Biochemist: How does a small helical binder grip a surface that mixes oily side chains with polar and charged ones? It has to cover the hydrocarbon without stripping water from charges it cannot pair. Our target is a DUF4369 domain-containing protein from Bacteria division WOR-3.

The target sequence is MNVLMLLLLCTRLELFFLKDSPDLMVRITSEVKSDRVQLYYSFKGTDWDTMNLSANNNVFEARIKAPDKFKLIGAYFAYPDGVIDDNKGELYLHEISISPRMILPFSLSQLEVMVDQAKSKITKHTHVDEAVMLLDYVDEMLGELPYVENTMIELNRNIIRSNIENLRQILK

The starting minibinder is MEELFEKSDIVGKKAKDDEEALDLILEAAKEYFKSQGITGLTDEEYLSYAIPMFTFAMLKKKAAA

In silico complex, binder last:
């Protein structure tokens, strides 16, 4: 684990590939003292799995078997008293990069950047093929997006979809 | 941001592991924004722009192959 990356991102939930394995490791470092947490994770939509984790020196670790193909993983965790750490409502989202294959932090703002780039290209009437490439990719990622029903992530997903539809109508 | 596509391609080729790759993407973003007169963003803010531009560069590279 790269300590510099942890300090720079200030994340309480880290995700990485295990060496020589298709499996993932989740590492949770809690500021709140607790003997255990319940981990929730999803590779797609509202399909959440759970694990109960016990502390080892204030660190919780879990080995997760990943699907053969996935683009996103979402996670959050809960303390025994019912307090949830869902990354301020954004979840702990990660994407799998195209090349090289690696785990990167993810957020809906990253998809918004791509939609804004597509909008700029359409508005300037330049590189429209690249705009379509961007919109197609964002649609694909939204179709995979882990989320919890009736939350800000679901609302924001729907807003981005609407923005994409508006841009596609302009291209007609 | 087109320059980030080229830097991201170079960064992906140089990295030895995922954590080093992320550090290289972050450093490229800081350098690019500094050349545009922008400094003082948080690492999360830099990455919110850099990661999608890196992904876009990889999409373009895949389409050209």
């Amino acid at each position: 684990m790269n300590v510099l990356m942890l300090l720079l991102l200030c994340t309480r939930l880290e995700l990485f590939f295990l060496k020589d394995s298709p499996d993932l490791m989740v590492r949770i470092t809690s500021e709140v003292k607790s003997d255990r947490v319940q981990l929730y994770y999803s590779f797609k939509g509202t399909d959440w799995d759970t694990m109960n984790l016990s502390a080892n020196n204030n660190v919780f670790e879990a080995r997760i078997k990943a699907p053969d193909k996935f683009k996103l993983i979402g996670a959050y965790f809960a303390y025994p008293d019912g307090v949830i750490d869902d990354n301020k409502g954004e979840l702990y989202l990660h994407e799998i990069s195209i090349s090289p294959r690696m785990i990167l932090p993810f957020s809906l703002s990253q998809l918004e950047v791509m939609v804004d780039q597509a909008k700029s290209k359409i508005t300037k009437h330049t590189h429209v093929d690249e705009a379509v490439m961007l919109l197609d990719y964002v649609d694909e990622m939204l179709g995979e997006l882990p989320y919890v029903e009736n939350t800000m992530i679901e609302l924001n997903r729907n807003i981005i979809r609407s923005n994409i539809e508006n841009l596609r109508q302009i291209l007609k | 941001m087109e320059e980030l596509f080229e830097k991201s391609d170079i960064v992906g080729k140089k990295a030895k592991d995922d954590e080093e790759a992320l550090d290289l993407i972050l450093e490229a973003a800081k350098e690019y924004f500094k050349s545009q007169g922008i400094t003082g963003l948080t690492d999360e803010e830099y990455l919110s722009y850099a990661i999608p531009m890196f992904t876009f560069a990889m999409l373009k590279k895949k389409a050209a192959a």

Structural biologist: All structures and binding effects here are computed predictions, with no experimental measurement behind them. At the start, the binder's third helix lies across target residues including Leu104, Val113, Met114, Met133 and Tyr137, while its second helix reaches target Met102. Each variant is compared with the parent sequence, the best design up to that point.

Biochemist: Does the binder variant Ser48→Asn/Pro52→Phe still hold onto the target as well as before?

Structural biologist: No, it is predicted to hold far less well. In the third helix, Pro52 nestles against target Gln110, Val113 and Met114, with Ser48 at the fringe. The variant has no reliable placement. A phenyl ring may be too large here, though the edits cannot be separated.

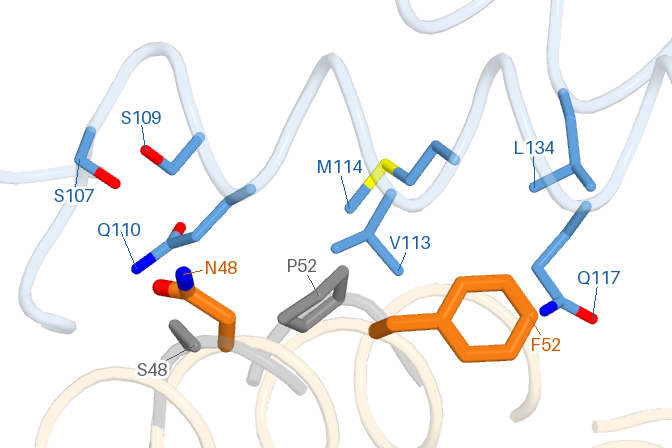
Pro52→Phe and Ser48→Asn, with old side chains gray, new ones orange, and target residues including Gln110, Val113 and Met114 blue. Each close-up shows one of several predicted models, with close polar atoms joined by dashes; only those that persist from model to model count as bonds in the text.

Biochemist: Should I prioritize Glu2→Asp/Phe56→Glu when choosing binders to make?

Structural biologist: No, predicted binding falls sharply, and no dependable complex emerges. Binder Glu2 only grazes target Lys121, but Phe56 lies against target Lys121, Glu130, Met133 and Leu134. Glutamate would replace that hydrophobic cover with a negative charge near another, a plausible cause.

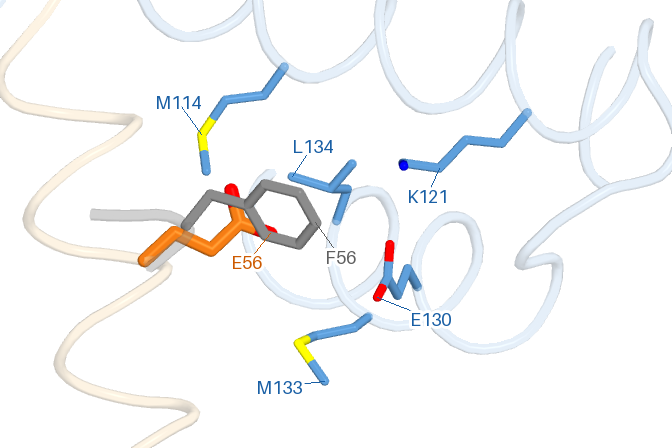
Phe56→Glu, laid onto the earlier design's pose, with target Lys121, Glu130, Met133 and Leu134.

Biochemist: Compared with the parent sequence, does Gly12→Ala/Ala65→Gln improve binding?

Structural biologist: Yes, predicted binding improves, and both edits are carried forward. Neither new residue touches the target steadily, so direct contacts don't explain it. Alanine may stabilize the first helix better than glycine. That helix now brings Phe5 against target Val113 and Gln117 and pairs Glu2 with target Lys124, while the second helix gives up some packing.

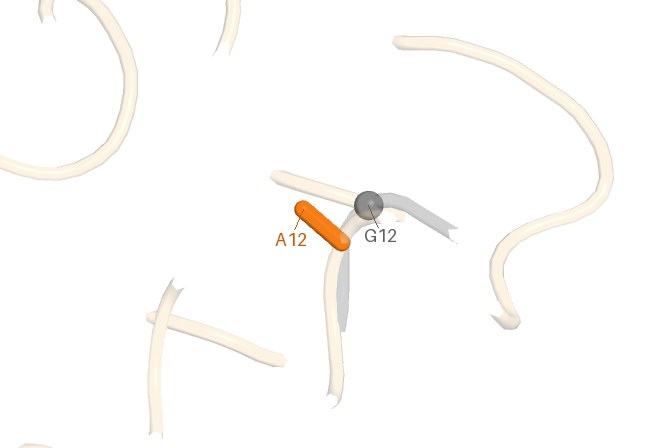
Gly12→Ala, with the old binder laid onto the new pose and no target residue near enough to draw.

Biochemist: Would Phe5→Ile/Phe54→Ala compromise the binder's hold?

Structural biologist: Yes, the modelled hold weakens. Ile5 still meets target Gln117 but misses Val113. In the third helix, Phe54 covers target Met102 and Leu104, whereas alanine merely brushes target Ile98. Both edits remove hydrophobic surface, and either could be responsible.

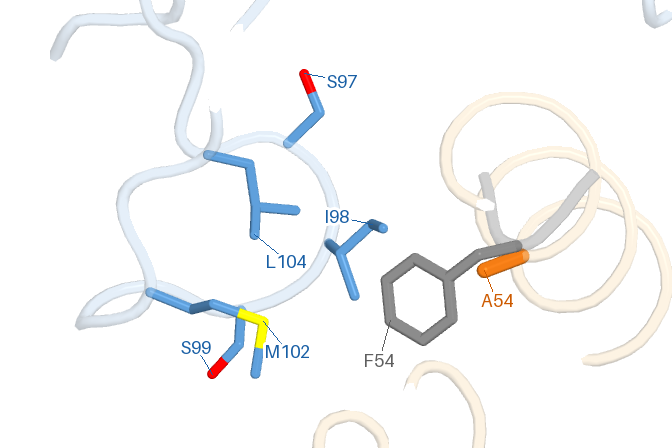
Phe54→Ala beside target Ile98, Met102 and Leu104.

Biochemist: Does Pro52→Arg/Leu59→Asp hold on as well as the parent sequence?

Structural biologist: No, its predicted hold is much poorer, with no trustworthy bound arrangement. Binder Leu59 normally sits among target Ile98, Met133 and Tyr137, and Pro52 against target Val113 and Met114. Both edits put charges into largely nonpolar surroundings, where shedding water is probably costly.

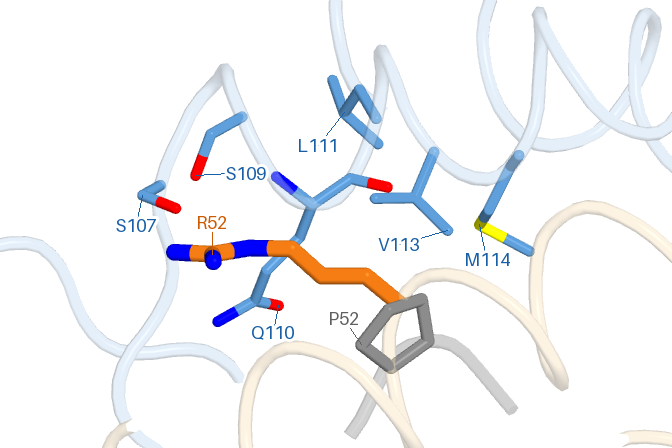
Pro52→Arg, laid onto the earlier design's pose, with target Gln110, Val113 and Met114.

Biochemist: Does Leu47→Pro/Ile51→Ala deserve priority?

Structural biologist: No, computed binding drops steeply. Binder position 47 loses its contact with target Leu7. Ile51 fits against target Leu104, Pro105 and Gln110, while alanine only skims target Glu95 and Gln110. Besides the lost packing, proline may distort this stretch of the third helix, since it lacks a backbone hydrogen-bond donor.

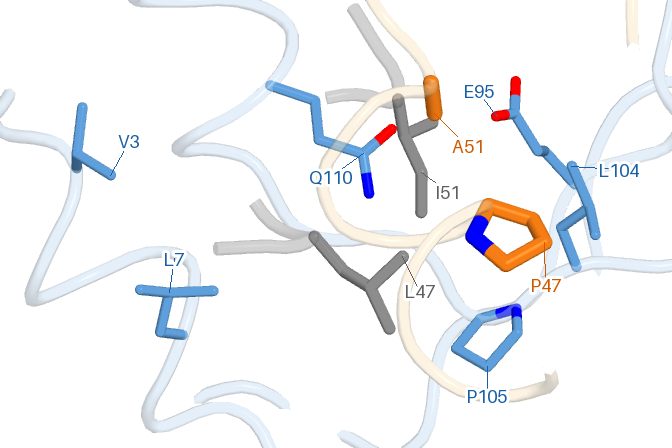
Ile51→Ala and Leu47→Pro with target Leu7, Leu104, Pro105 and Gln110.

Biochemist: Is Leu22→Ile/Asp23→Asn an improvement on the parent sequence?

Structural biologist: No, predicted binding declines. Both second-helix positions keep touching target Val3, and Asn23 retains the hydrogen bond to its backbone. They even add contacts with target Leu104 and Asn2, so local packing doesn't explain the decline. Binder Asp18 does lose its hydrogen bond to target Ser99, which may contribute.

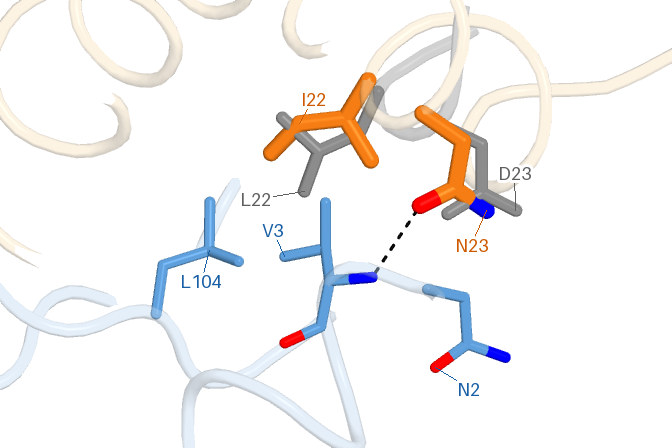
Asp23→Asn and Leu22→Ile with target Asn2, Val3 and Leu104.

Biochemist: Is Ala29→Val/Pro52→Val likely to compromise the hold?

Structural biologist: Unlikely; the hold is predicted to tighten, and this becomes the parent sequence. Binder position 29 makes no lasting target contact either way. Val52 meets the same target residues as proline: Gln110, Val113 and Met114. It stays compact and nonpolar while restoring a backbone donor, which may help the helix, although neither edit is isolated. Elsewhere, binder Met1 gains target Gln117, Phe54 gains target Ile98, and Glu2 switches its salt bridge from target Lys124 to Lys121.

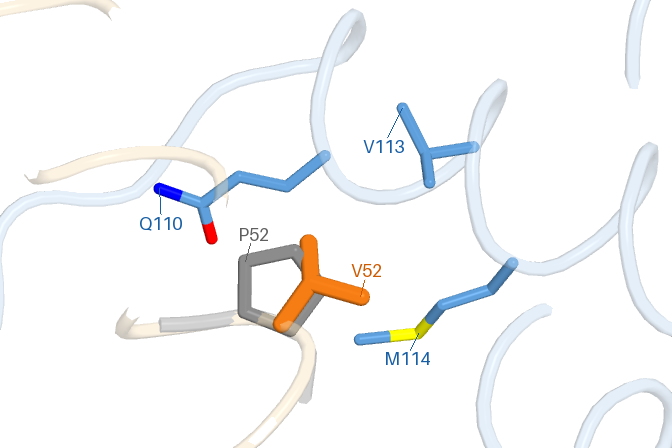
Pro52→Val with target Gln110, Val113 and Met114.

Biochemist: Does Val52→Gln/Lys62→Gln still grip as well?

Structural biologist: No, the predicted grip is far weaker. Gln52 keeps valine's neighbours, but a polar amide probably suits target Val113 and Met114 poorly. Binder Lys62's hydrogen bond to the backbone of target Ser97 also disappears, as does binder Tyr49's packing against target Val113. Touching the same residues need not mean complementing them.

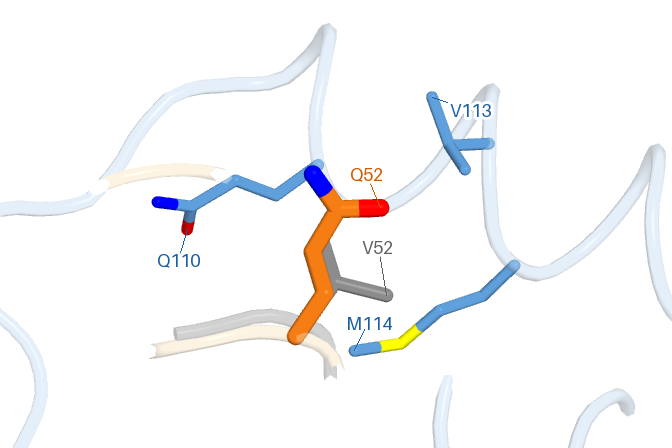
Val52→Gln with target Gln110, Val113 and Met114.

Biochemist: Should I put Asp23→Glu/Tyr46→Leu ahead of the parent sequence?

Structural biologist: There is no particular reason; predicted binding is about the same, so the parent stays. Glu23 still rests on target Val3 but loses the backbone hydrogen bond, suggesting that bond is dispensable. Neither tyrosine nor leucine at binder position 46 engages the target steadily.

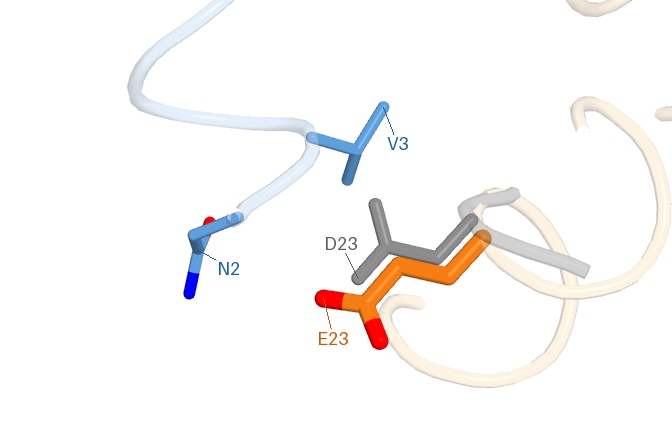
Asp23→Glu with target Asn2 and Val3.

Biochemist: Does Val52→Tyr/Leu59→Ala bind better than the parent sequence?

Structural biologist: No, computed binding declines greatly, and the binder finds no convincing position. Tyrosine may crowd valine's place beside target Gln110, Val113 and Met114, echoing the phenylalanine variant. Alanine also removes most of the side chain that reached target Ile98, Met133 and Tyr137.

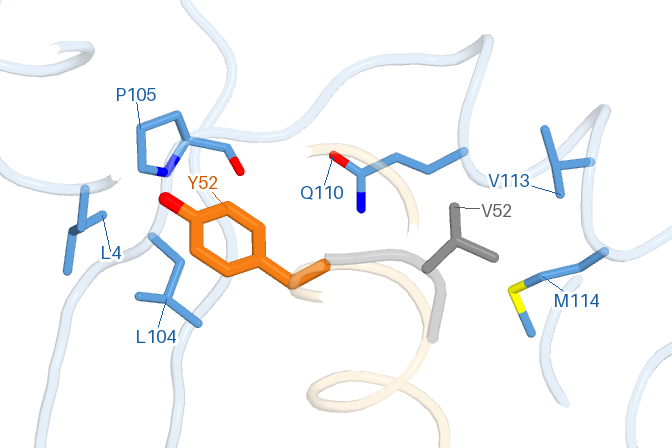
Val52→Tyr with target residues including Gln110, Val113 and Met114.

Biochemist: Would Asp23→Val/Leu59→Asn loosen the hold?

Structural biologist: Yes, it is expected to loosen. Val23 loses the hydrogen bond and scarcely reaches target Val3. Asn59 keeps target Met133 but loses Ile98 and Tyr137. Asparagine branches as leucine does, but is smaller and polar, and probably makes a poorer partner for this oily patch.

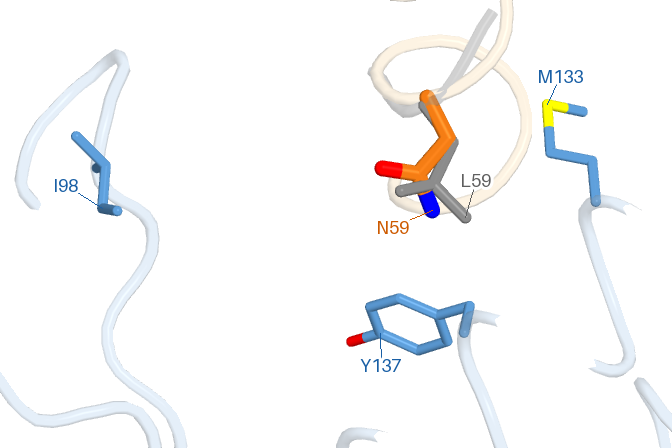
Leu59→Asn with target Ile98, Met133 and Tyr137.

Biochemist: Does Glu44→Ile/Tyr49→Phe hold the target as well as before?

Structural biologist: No, it is modelled to hold less well. In the third helix, Glu44 rests against target Cys10, which isoleucine only grazes. Phe49 keeps tyrosine's contact with target Val113. Farther away, binder Met1 and Glu19 lose contacts. The cause is unclear, but extra hydrophobicity does not automatically help.

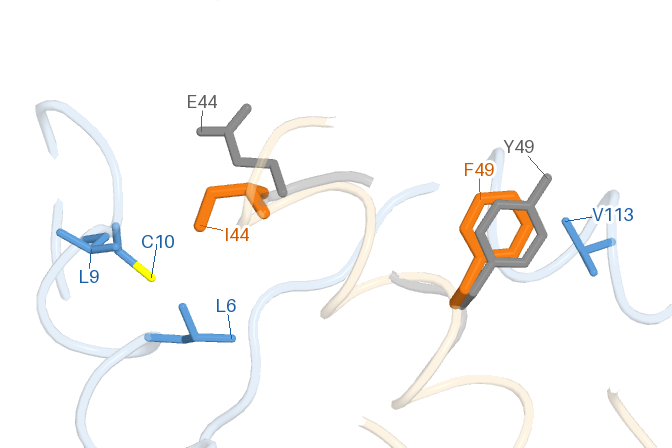
Glu44→Ile and Tyr49→Phe with target Leu6, Leu9, Cys10 and Val113.

Biochemist: Should I prioritize Phe56→Leu/Met58→Phe?

Structural biologist: No, predicted binding falls a long way. Leu56 retains target Glu130 and Leu134 but loses Met133, and Phe58 hardly meets target Ile98, where methionine fitted. The binder shifts, and first-helix contacts are lost. Perhaps position 56 needs the broad ring and 58 a flexible chain, but their effects are entangled.

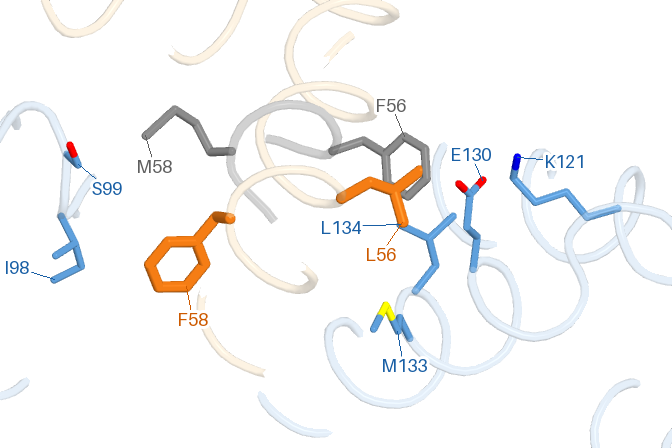
Phe56→Leu and Met58→Phe with target Ile98, Glu130, Met133 and Leu134.

Biochemist: Against the parent sequence, does Glu19→Arg/Asp23→Phe improve binding?

Structural biologist: No, predicted binding is on a par, and neither edit is kept. Arg19 lies against target Met102 as glutamate did, despite the reversed charge. Phe23 touches target Asn2 and Val3 without the hydrogen bond. These second-helix positions appear permissive.

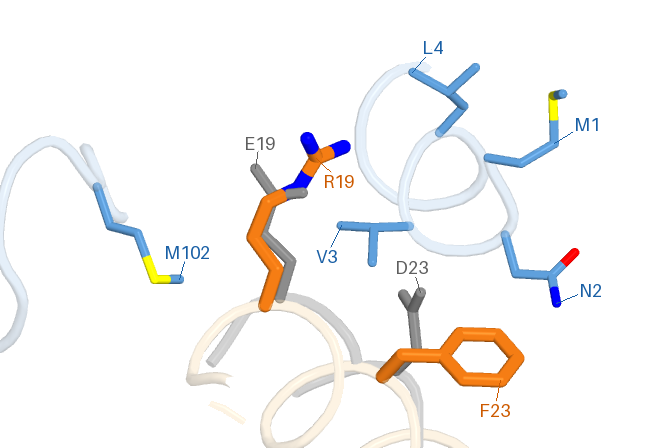
Asp23→Phe and Glu19→Arg with target Asn2, Val3 and Met102.

Biochemist: Would Leu22→Val/Ser48→Asn compromise the grip?

Structural biologist: Unlikely; the computed grip stays about the same, and the parent is retained. Val22 keeps target Met102 but loses Val3, while Asn48 gains a hydrogen bond to target Gln110, so the effects might cancel. Tolerance of Asn48 also points to Phe52 as the trouble in their earlier pairing, though the background differs.

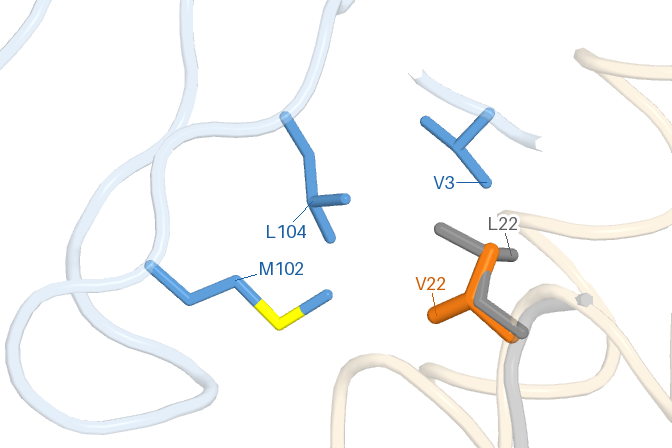
Leu22→Val with target Val3, Met102 and Leu104.

Biochemist: Does Glu2→Val/Asp18→Glu still hold on as well?

Structural biologist: No, it is predicted to hold less well. Valine cannot form binder Glu2's salt bridge with target Lys121, though it removes a charge near target Glu130. Glu18 preserves the hydrogen bond to target Ser99. The lost ion pair may matter, as may packing lost by binder Met1, Glu19 and Phe54.

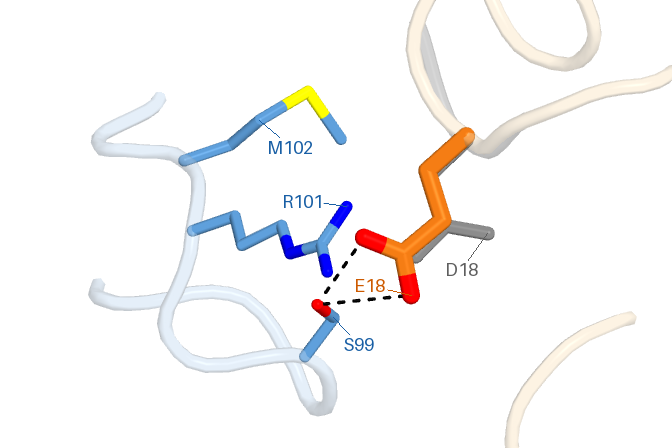
Asp18→Glu with target Ser99, Arg101 and Met102.

Biochemist: Which design comes out best overall?

Structural biologist: The one carrying Gly12→Ala/Ala29→Val/Pro52→Val/Ala65→Gln. It is predicted to bind far better than the start, with a confidently modelled interface.

Its sequence is MEELFEKSDIVAKKAKDDEEALDLILEAVKEYFKSQGITGLTDEEYLSYAIVMFTFAMLKKKAAQ

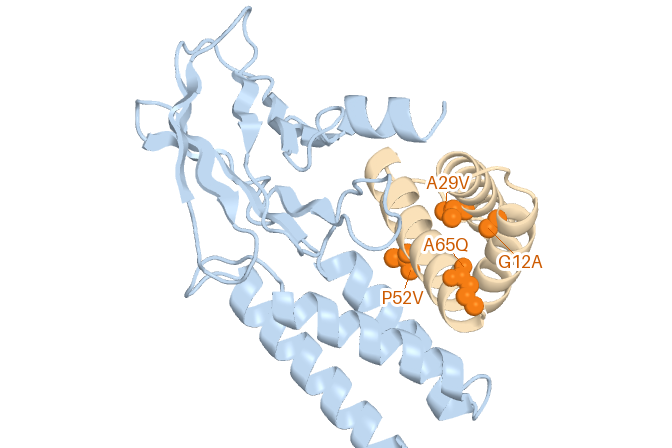
The whole final complex, with the target pale blue, the binder pale orange, and side chains that differ from the start as orange spheres.

Biochemist: So what does this target want from a binder?

Structural biologist: The predictions favor a closely fitted, largely nonpolar face on the third helix, though paired edits make each assignment an inference. That means aliphatic Leu47 and Ile51 against target Leu7 and Leu104 respectively, and compact Val52 against target Val113 and Met114. It also means aromatic Phe54 over target Met102 and Leu104, aromatic Phe56 over target Met133 and Leu134, flexible Met58 beside target Ile98, and hydrophobic Leu59 reaching target Tyr137.

Around that face, the favored design pairs binder Glu2 with target Lys121 and binder Lys60 with target Glu130, while binder Asp18 and Lys62 hydrogen-bond to target Ser99 and Ser97. Binder positions 19 and 23 seem to allow variety. The predictions argue against bulky or polar residues at 52, small or polar ones at 59, an acid at 56, proline at 47, and trimming 51 or 54 to alanine.